Biochemist: Which surface of the target, phosphopantetheine adenylyltransferase, does this nanobody cover?

The target sequence is: MIVAICPGTFDPITNGHLDVIKRASRHFDRFIVGVAARADKLPLFDLQERVHMVKTATDCLPNVDVESFDTLLVEFAKSVGATAIVKGLRAISDFEYEFQMAQINQAMGEEIETFFMMASAEYTFVSSSAVREVASYGGSIRGLVPVEIERELADMFNRKFSSLEKGAV

The starting nanobody is: EVQLVESGGGLVQPGRSLTLSCAASGFTFSSYVMGWYRQAPGKQRELVAAIQGDAPYYADSVKGRFTISRDNAKNSIYLQMNSLRPEDTALYYCARLWSDWDDRSIVWGQGTQVTVSS

This is the structural model for those sequences.
């Protein structure tokens, strides 16, 4: 039984993320999308909102589970019995840093391997920050996020950004 | 605010030892990969050692001579540097490492100078 994890903040999950999750999950017996409770920046959506959106987007994938974690990535991997970490890449410029991170992660356990999967060409420009930016100007998020969460996510953005506008002069 | 404060640098003779310390604040320390980088004059900053949980990683140039450790109760990491060589002379930086699909970041301390000279 080969178990992989796919970690991320998912603020929110995008079609770029879902593309990688779908393509990678076929190669493992169990594939766990790990939603990080902590992030380098304060997320726009809280942990429960992010977990909910990921679950909804991946519900159709039979071997995909969704779990949150607030520990080190490798501690989470061990807790769920994973021997593979899958990360998506959109740009070659990210590779040097991710290679260093992969080496650090491998030092914690000789059985943990990091796999990189490049985003499909149609999703090269789709990122969580791009989605948040488009939504902040009232733009359509159609085609950027999974169809299963599109309406709910649009409503959530409207509430978030309407609240910010109340504070503006 | 995330802060990393290094200490323990100095001038030492070749073959001697030093211990560097880094005190961290402003984040949940135990949840991050922490590391030591160094930058020698005219060279790029390079990873020296890192620690994730209790598992250390070392660059080949320091393996067997340097030991990284962490104390989660004190929000601190340490670098024990033994058998120091002139080529270990550099500005040493404490770092907090973060990686996400959309964002990668390193938070740096101000650095502490280590000089190995006769």
């Amino acid at each position: 039984m080969i178990v992989a994890i796919c970690p991320g903040t998912f603020d929110p999950i995008t079609n770029g993320h879902l593309d990688v999750i779908k393509r990678a999950s076929r190669h493992f017996d169990r594939f766990i999308v790990g939603v990080a409770a902590r992030a380098d920046k304060l997320p726009l959506f809280d942990l429960q909102e992010r977990v909910h959106m990921v679950k909804t987007a991946t519900d159709c994938l039979p071997n995909v589970d969704v779990e949150s974690f607030d520990t080190l990535l490798v501690e989470f991997a061990k807790s769920v019995g994973a021997t593979a970490i899958v990360k998506g890449l959109r740009a070659i410029s990210d590779f040097e840093y991710e290679f260093q991170m992969a080496q650090i992660n491998q030092a914690m356990g000789e059985e943990i391997e990091t796999f990189f999967m490049m985003a499909s060409a149609e999703y090269t420009f789709v990122s969580s920050s791009a989605v948040r930016e488009v939504a902040s100007y009232g733009g359509s998020i159609r085609g950027l996020v999974p169809v299963e969460i599109e309406r709910e996510l649009a409503d959530m953005f409207n509430r978030k950004f309407s609240s910010l506008e109340k504070g503006a002069v | 605010e995330v802060q990393l404060v290094e200490s323990g640098g100095g001038l030492v003779q070749p073959g001697r030892s030093l211990t560097l310390s880094c005190a961290a604040s402003g984040f949940t320390f135990s949840s991050y990969v922490m590391g030591w980088y160094r930058q020698a004059p005219g060279k790029q900053r390079e990873l020296v050692a890192a620690i994730q949980g209790d598992a250390p990683y070392y660059a080949d140039s320091v393996k067997g001579r340097f030991t990284i450790s962490r104390d989660n109760a004190k929000n601190s990491i340490y670098l024990q540097m033994n058998s120091l060589r002139p080529e270990d002379t550099a500005l040493y930086y404490c770092a907090r490492l973060w990686s996400d699909w959309d964002d990668r970041s390193i938070v740096w301390g101000q650095g502490t100078q280590v000089t190995v000279s006769s």

Structural biologist: It covers a pocket and the helix beside it. CDR3 reaches into the pocket, CDR2 lies against the helix around target Ile104, and CDR1 meets the loops carrying target Arg38 and Asp70. Numbering runs sequentially along each chain, without an antibody scheme. All structures and binding outcomes here are computer predictions, not measurements.

Biochemist: The first step makes two CDR1 swaps, p.Ser31Arg and p.Val33Ile. What happens?

Structural biologist: The result is expected to be a stronger binder and becomes the current lead. Arg31 keeps serine's hydrogen bond to the backbone of target Asp70 and adds packing and a salt bridge there. Ile33, like valine, rests on target Ile104. The charge pairing or the larger hydrophobic group could help, and both swaps carry forward.

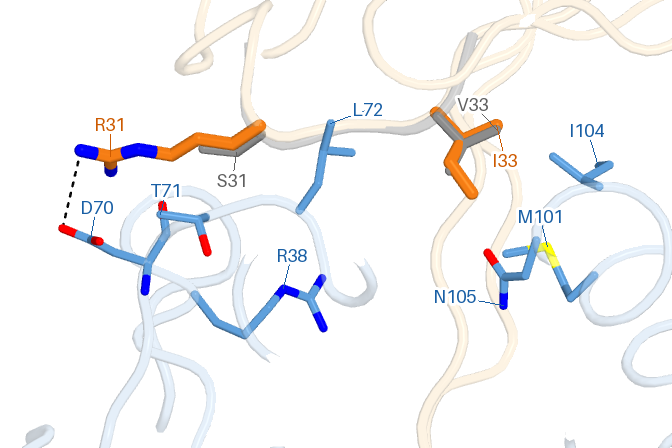
The swaps p.Ser31Arg and p.Val33Ile near target Asp70 and Ile104, with old side chains gray, new ones orange and target residues blue. Each close-up shows one of several predicted models, with close polar atoms joined by dashes; the text counts only contacts that most of the models share.

Biochemist: What about adding p.Ile33Tyr and, in CDR3, p.Arg96His?

Structural biologist: A far weaker binder is expected, so neither stays. In the current lead, Ile33 touches target Ile104 and Arg96 forms a salt bridge with target Asp40. The variant cannot be placed reliably, so crowding or lost charge is only a guess.

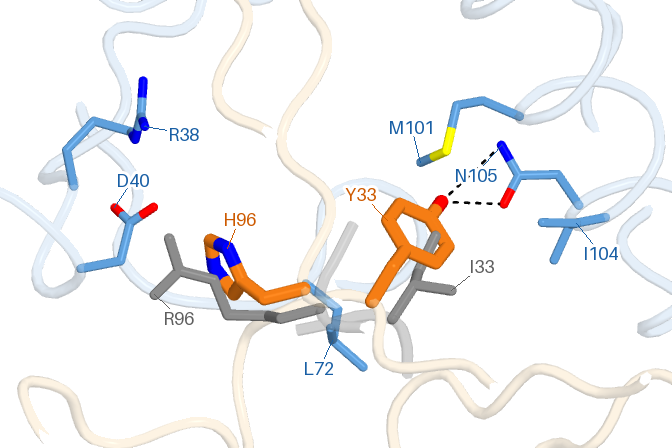
The swaps p.Ile33Tyr and p.Arg96His, with target Asp40 and Ile104.

Biochemist: And p.Gly26Ser in CDR1 with p.Ser105Gly in CDR3?

Structural biologist: That design is expected to be a weaker binder than the current lead. Binder position 26 has no stable contact either way, and position 105 keeps its backbone hydrogen bond to target Tyr97. The contacts don't explain the decline, though glycine might loosen the loop.

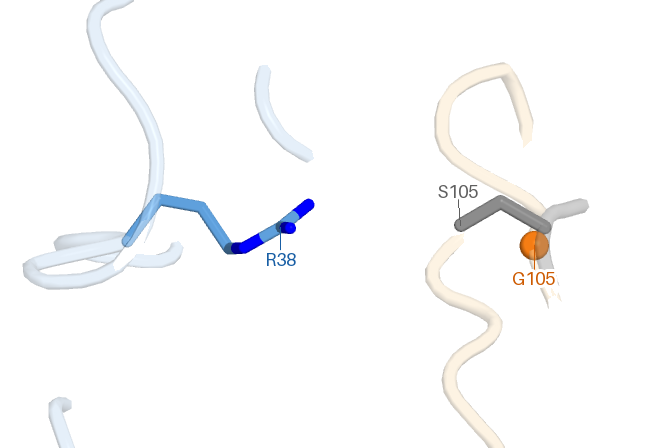
The swap p.Ser105Gly, with target Arg38.

Biochemist: How does p.Gln52Met in CDR2 fare alongside p.Arg96Lys?

Structural biologist: It is expected to be a much weaker binder. Gln52 lies against target Leu72, Val74 and Met108 and hydrogen-bonds to Asn105, while binder Arg96 pairs with target Asp40. Methionine lacks the amide and lysine has a shorter reach, but without a dependable model of the complex I can't blame either.

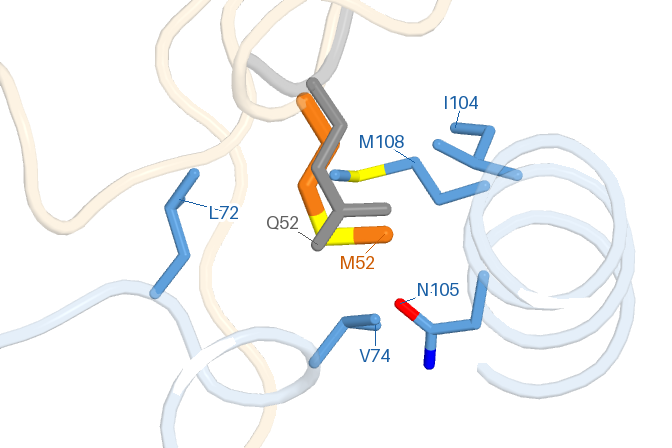
The swap p.Gln52Met among target Leu72, Val74, Asn105 and Met108.

Biochemist: Suppose p.Arg96His comes with p.Ile33Trp instead.

Structural biologist: Then the expectation is a weaker binder than the current lead. Trp33 still meets target Ile104, but binder Leu47 and Ala50 lose their hold on it, perhaps displaced by the large ring. His96 touches and hydrogen-bonds to target Asp40 without arginine's salt bridge.

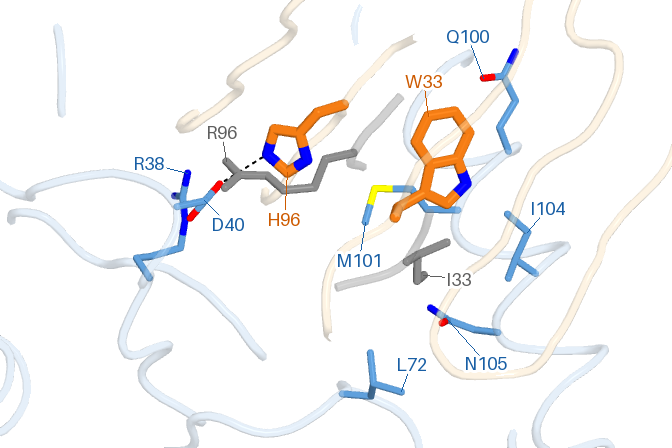
The swaps p.Ile33Trp and p.Arg96His near target Ile104 and Asp40.

Biochemist: What comes of p.Gln52Gly with p.Trp98Ser in CDR3?

Structural biologist: This is expected to be a far stronger binder, and it becomes the current lead with both swaps kept. Trp98 lay against target Ala36 and Arg38; Ser98 instead hydrogen-bonds to target Asp40, keeping the backbone bond to Tyr97. Gly52 gives up glutamine's bond to target Asn105 and only grazes Leu72 and Met108.

Elsewhere, binder Ile33 gains target Met108, binder Tyr57 bonds to target Gln103, and binder Asp102 meets target His17, although binder Ser99 loses its hydrogen bonds. Removing bulk may let the loops settle better, but neither swap can take the credit alone.

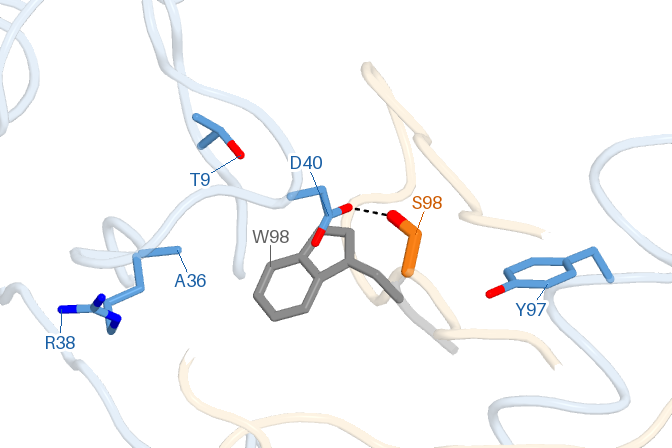
The swap p.Trp98Ser, with target Ala36, Arg38, Asp40 and Tyr97.

Biochemist: From that design, what do p.Arg31Thr and p.Arg96Tyr do?

Structural biologist: They are expected to make a weaker binder. Thr31 touches target Thr71 in place of arginine's contacts with Asp70. Tyr96 still leans on target Asp40 but lacks the hydrogen bond that Arg96 now makes to its backbone. Both swaps remove a positive charge beside an acidic residue, which may be the cost.

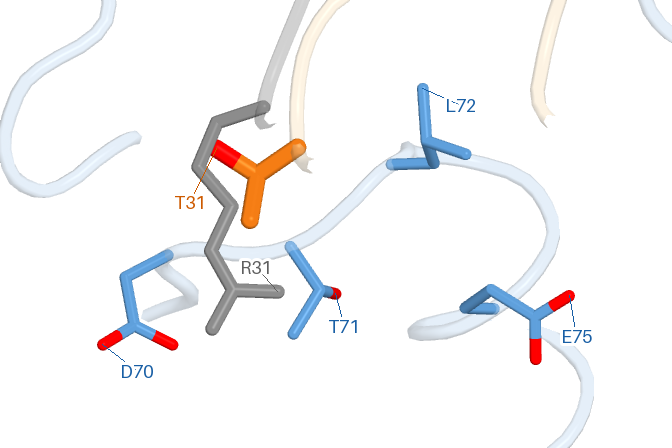
The swap p.Arg31Thr beside target Asp70 and Thr71.

Biochemist: How about p.Arg31Lys with p.Tyr57Phe in CDR2?

Structural biologist: That variant is expected to be a weaker binder too. Lys31 keeps the contacts with target Asp70 and even forms a salt bridge that the current lead lacks. Phe57 stays against target Gln103 and Ile104 but, having no hydroxyl, loses the hydrogen bond to Gln103. That loss is not isolated, so the cause is uncertain.

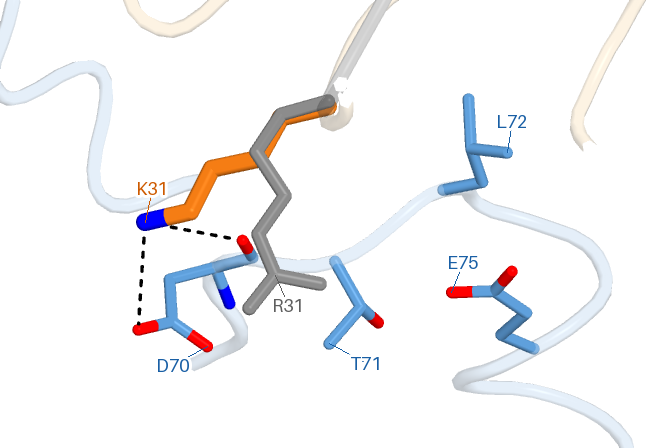
The swap p.Arg31Lys, with target Asp70, Thr71 and Glu75.

Biochemist: What is the outcome for p.Asp100Tyr and p.Asp103Ser, both in CDR3?

Structural biologist: The prediction is a far weaker binder. Asp100 sat against target Gly8 and hydrogen-bonded to Thr9, while binder Asp103 formed a salt bridge with target Arg132. Now the tyrosine lies on target Arg38 and the serine bonds to target Asp40 and Tyr97. Binder Trp101 also loses target Cys6, His17 and Val20, suggesting that the loop has shifted from its seat in the pocket.

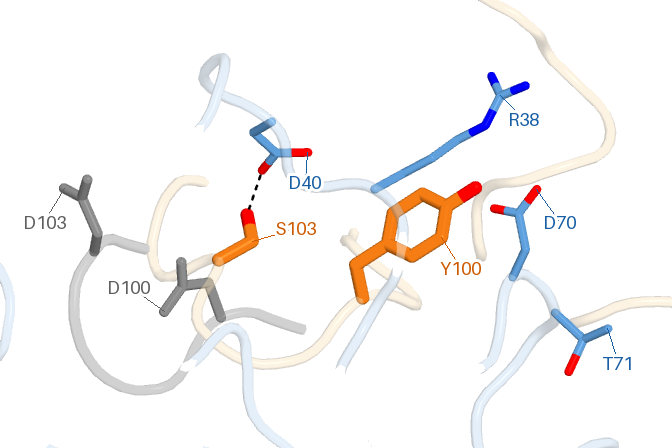
The swaps p.Asp100Tyr and p.Asp103Ser near target Arg38 and Asp40, with the old binder overlaid on the new pose.

Biochemist: And p.Tyr57Ser together with p.Ser105Trp?

Structural biologist: It is expected to be about as strong a binder, and the current lead stays. Ser57 loses target Gln103 and only brushes Ile104, while Trp105 gives up serine's contact with target Asp40. New packing of binder Ala55 on target Ala107 and binder Ser99 on target Leu73 may compensate. The Tyr57 hydrogen bond thus looks dispensable, at least in this pairing.

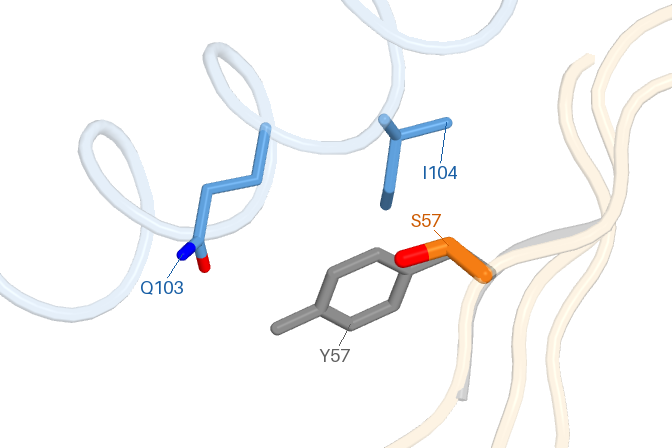
The swap p.Tyr57Ser beside target Gln103 and Ile104.

Biochemist: The next step pairs p.Thr28Ile in CDR1 with p.Asp102Asn in CDR3.

Structural biologist: A much weaker binder is expected. Ile28 gains contact with target Arg38, where threonine had no steady partner. Asn102 keeps hydrogen bonds to target His17 and Ser128, but loses aspartate's salt bridge and backbone bond to Arg90, its packing on His17 and Ser127, and its bond to the Ser128 backbone. Asparagine is nearly the same size, so I suspect the missing charge.

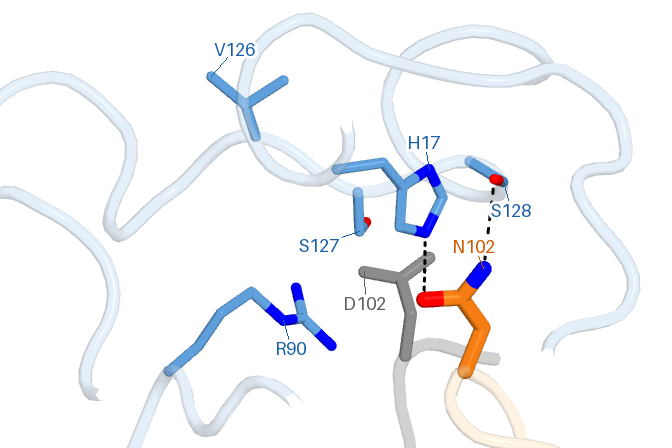
The swap p.Asp102Asn among target His17, Arg90, Ser127 and Ser128.

Biochemist: What about p.Tyr32Asn in CDR1 and p.Leu97Gly in CDR3?

Structural biologist: Together they are expected to give a far weaker binder. Tyr32 hydrogen-bonds to the backbone of target Ala39, and binder Leu97 rests on target Met101. Shortening both could remove those supports, but no trustworthy pose emerges to show it.

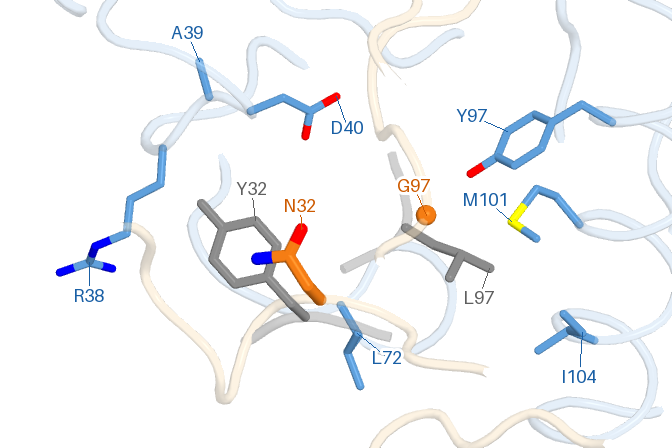
The swaps p.Tyr32Asn and p.Leu97Gly, with target Ala39 and Met101.

Biochemist: And p.Ala50Val in CDR2 with p.Asp102Thr?

Structural biologist: Again, it is expected to be a far weaker binder. Ala50 sits against target Ile104, where valine would need more room, and threonine removes the charge facing target Arg90. The variant's placement is too uncertain to describe new contacts.

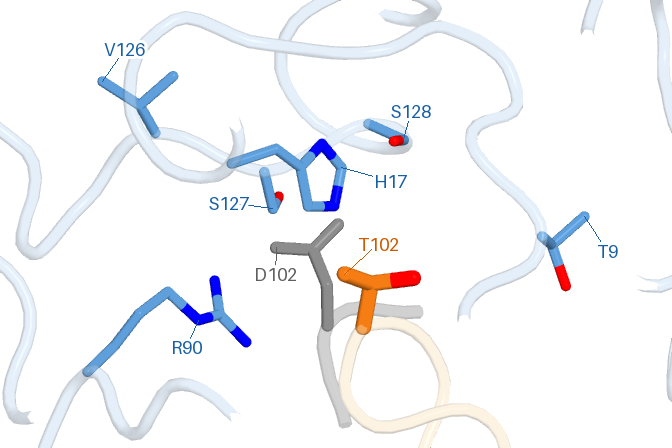
The swap p.Asp102Thr, with target His17, Arg90 and Ser128.

Biochemist: What if p.Asp102Thr is paired with p.Arg104Ile, also in CDR3?

Structural biologist: The expected result is a much weaker binder. Thr102 keeps packing on target His17 and the backbone bond to Arg90, but loses the salt bridge and the bonds to Ser128. The binder's new Ile104 touches target Asp94 and Tyr97 without arginine's salt bridge to Asp94. Binder Asp100 and Trp101 lose contacts too, so the disturbance seems to spread along the loop.

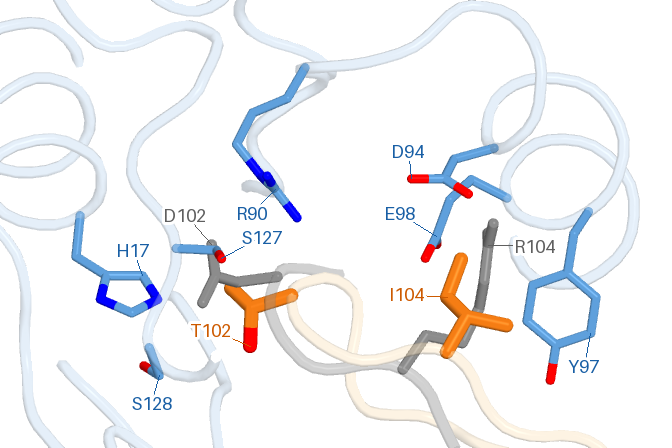
The swaps p.Asp102Thr and p.Arg104Ile near target His17, Arg90, Asp94 and Tyr97.

Biochemist: How do p.Arg96Tyr and p.Trp101Thr fare?

Structural biologist: That design is expected to be a weaker binder. Trp101 fills the pocket lined by target Cys6, His17, Val20, Lys87 and Gly88 and hydrogen-bonds to the Pro7 backbone, whereas threonine scarcely reaches the walls. Tyr96 still touches and bonds to target Asp40. The emptied pocket plausibly outweighs new CDR1 contacts with target Ala39.

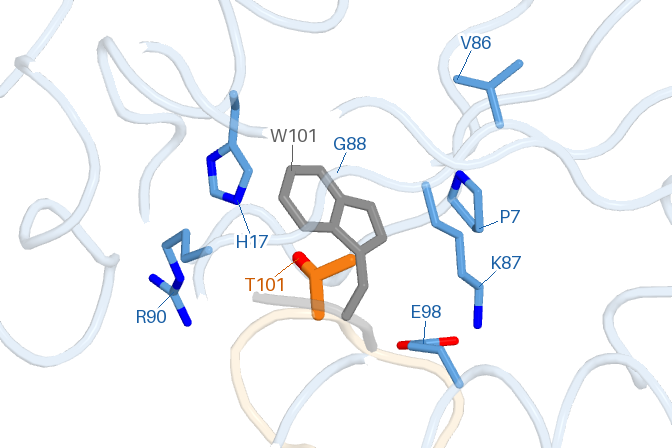
The swap p.Trp101Thr among target Pro7, His17, Lys87 and Gly88.

Biochemist: And p.Arg31Ser with p.Trp101Gly?

Structural biologist: Here too a weaker binder is expected. Ser31 keeps the bond to the backbone of target Asp70, with its packing moved to Arg38. Gly101 has no side chain to fill the pocket, and neighbouring Asp100 loses target Gly8 and Thr9. The tryptophan may therefore also help position the loop.

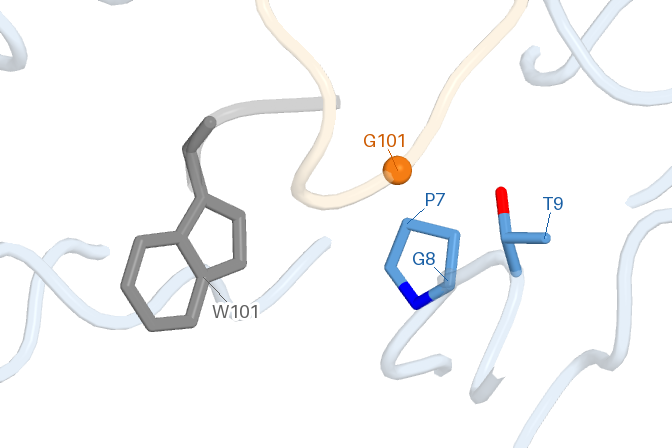
The swap p.Trp101Gly near target Pro7, Gly8 and Thr9, with the old binder overlaid on the new pose.

Biochemist: What follows from p.Ser98Val and p.Arg104Ile?

Structural biologist: They are expected to yield a weaker binder. Val98 keeps the backbone bond to target Tyr97 but has no hydroxyl for Asp40. Isoleucine again touches target Asp94 and Tyr97 without a salt bridge, and binder Asp103 loses its pairing with target Arg132. Binder Ser99 regains hydrogen bonds to target Lys87 and Glu98, apparently too little to compensate.

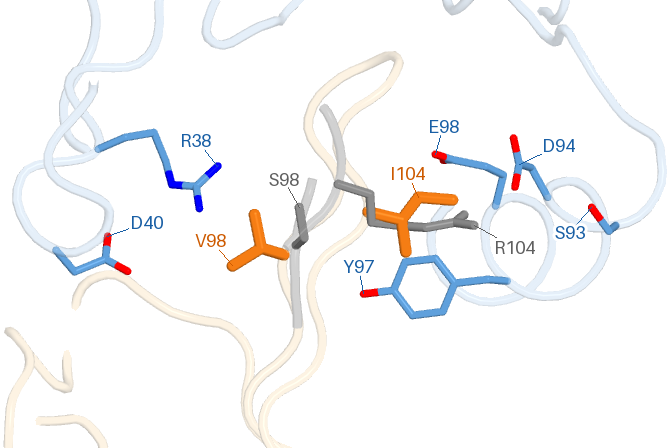
The swaps p.Ser98Val and p.Arg104Ile, with target Asp40, Asp94 and Tyr97.

Biochemist: How about p.Asp102Ala with p.Arg104His?

Structural biologist: That is expected to be a far weaker binder. Ala102 only skims target His17 and Arg90, leaving none of aspartate's polar network. His104 packs against target Asp94, Tyr97 and Glu98 and hydrogen-bonds to Glu98, but the salt bridges to target Asp94 and Arg132 disappear. Every step replacing binder Asp102 falls steeply, which implicates it, though it never changes alone.

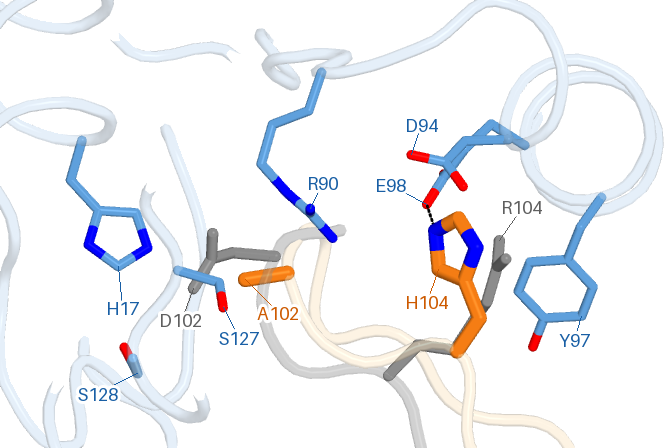
The swaps p.Asp102Ala and p.Arg104His near target His17, Arg90, Asp94 and Glu98.

Biochemist: Which design comes out best overall?

Structural biologist: The one carrying p.Ser31Arg, p.Val33Ile, p.Gln52Gly and p.Trp98Ser. It is expected to be a far stronger binder than the start, and its interface is modelled with confidence.

Its sequence is: EVQLVESGGGLVQPGRSLTLSCAASGFTFSRYIMGWYRQAPGKQRELVAAIGGDAPYYADSVKGRFTISRDNAKNSIYLQMNSLRPEDTALYYCARLSSDWDDRSIVWGQGTQVTVSS

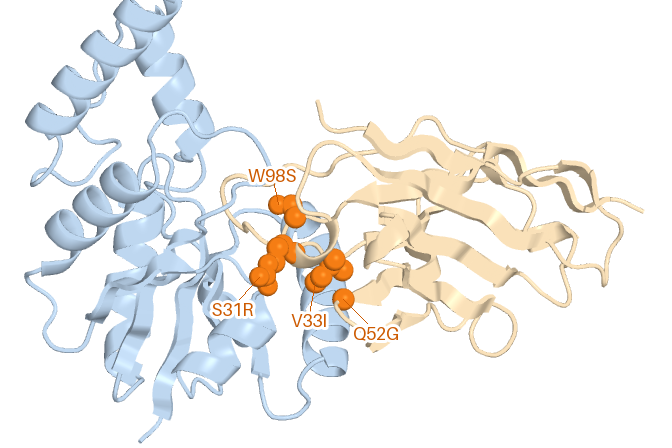
The whole final complex, with the target pale blue, the binder pale orange and side chains that differ from the start as orange spheres.

Biochemist: So what does this target want from a binder?

Structural biologist: The predictions favor a CDR3 that fills the pocket and matches the charges around it. That means a large aromatic, Trp101, flanked by aspartates: Asp100 for target Thr9, Asp103 for target Arg132 and, most consistently, Asp102 for target His17, Arg90 and Ser128. They also favor arginines at binder positions 31, 96 and 104, facing target Asp70, Asp40 and Asp94 respectively.

Along the helix, modest hydrophobic side chains at binder Ile33, Ala50 and Leu97 suit the patch formed by target Met101, Ile104 and Met108. The largest predicted gain comes from making two binder residues smaller together, Gly52 and the polar Ser98, so more bulk need not mean a better fit. Binder positions 57 and 105 tolerate one joint change, though other pairings there fare worse.

The predictions argue against neutralizing the CDR3 aspartates, shrinking Trp101, replacing those arginines or putting an aromatic ring at binder position 33. Because the swaps all come in pairs, each preference for a single position remains an inference.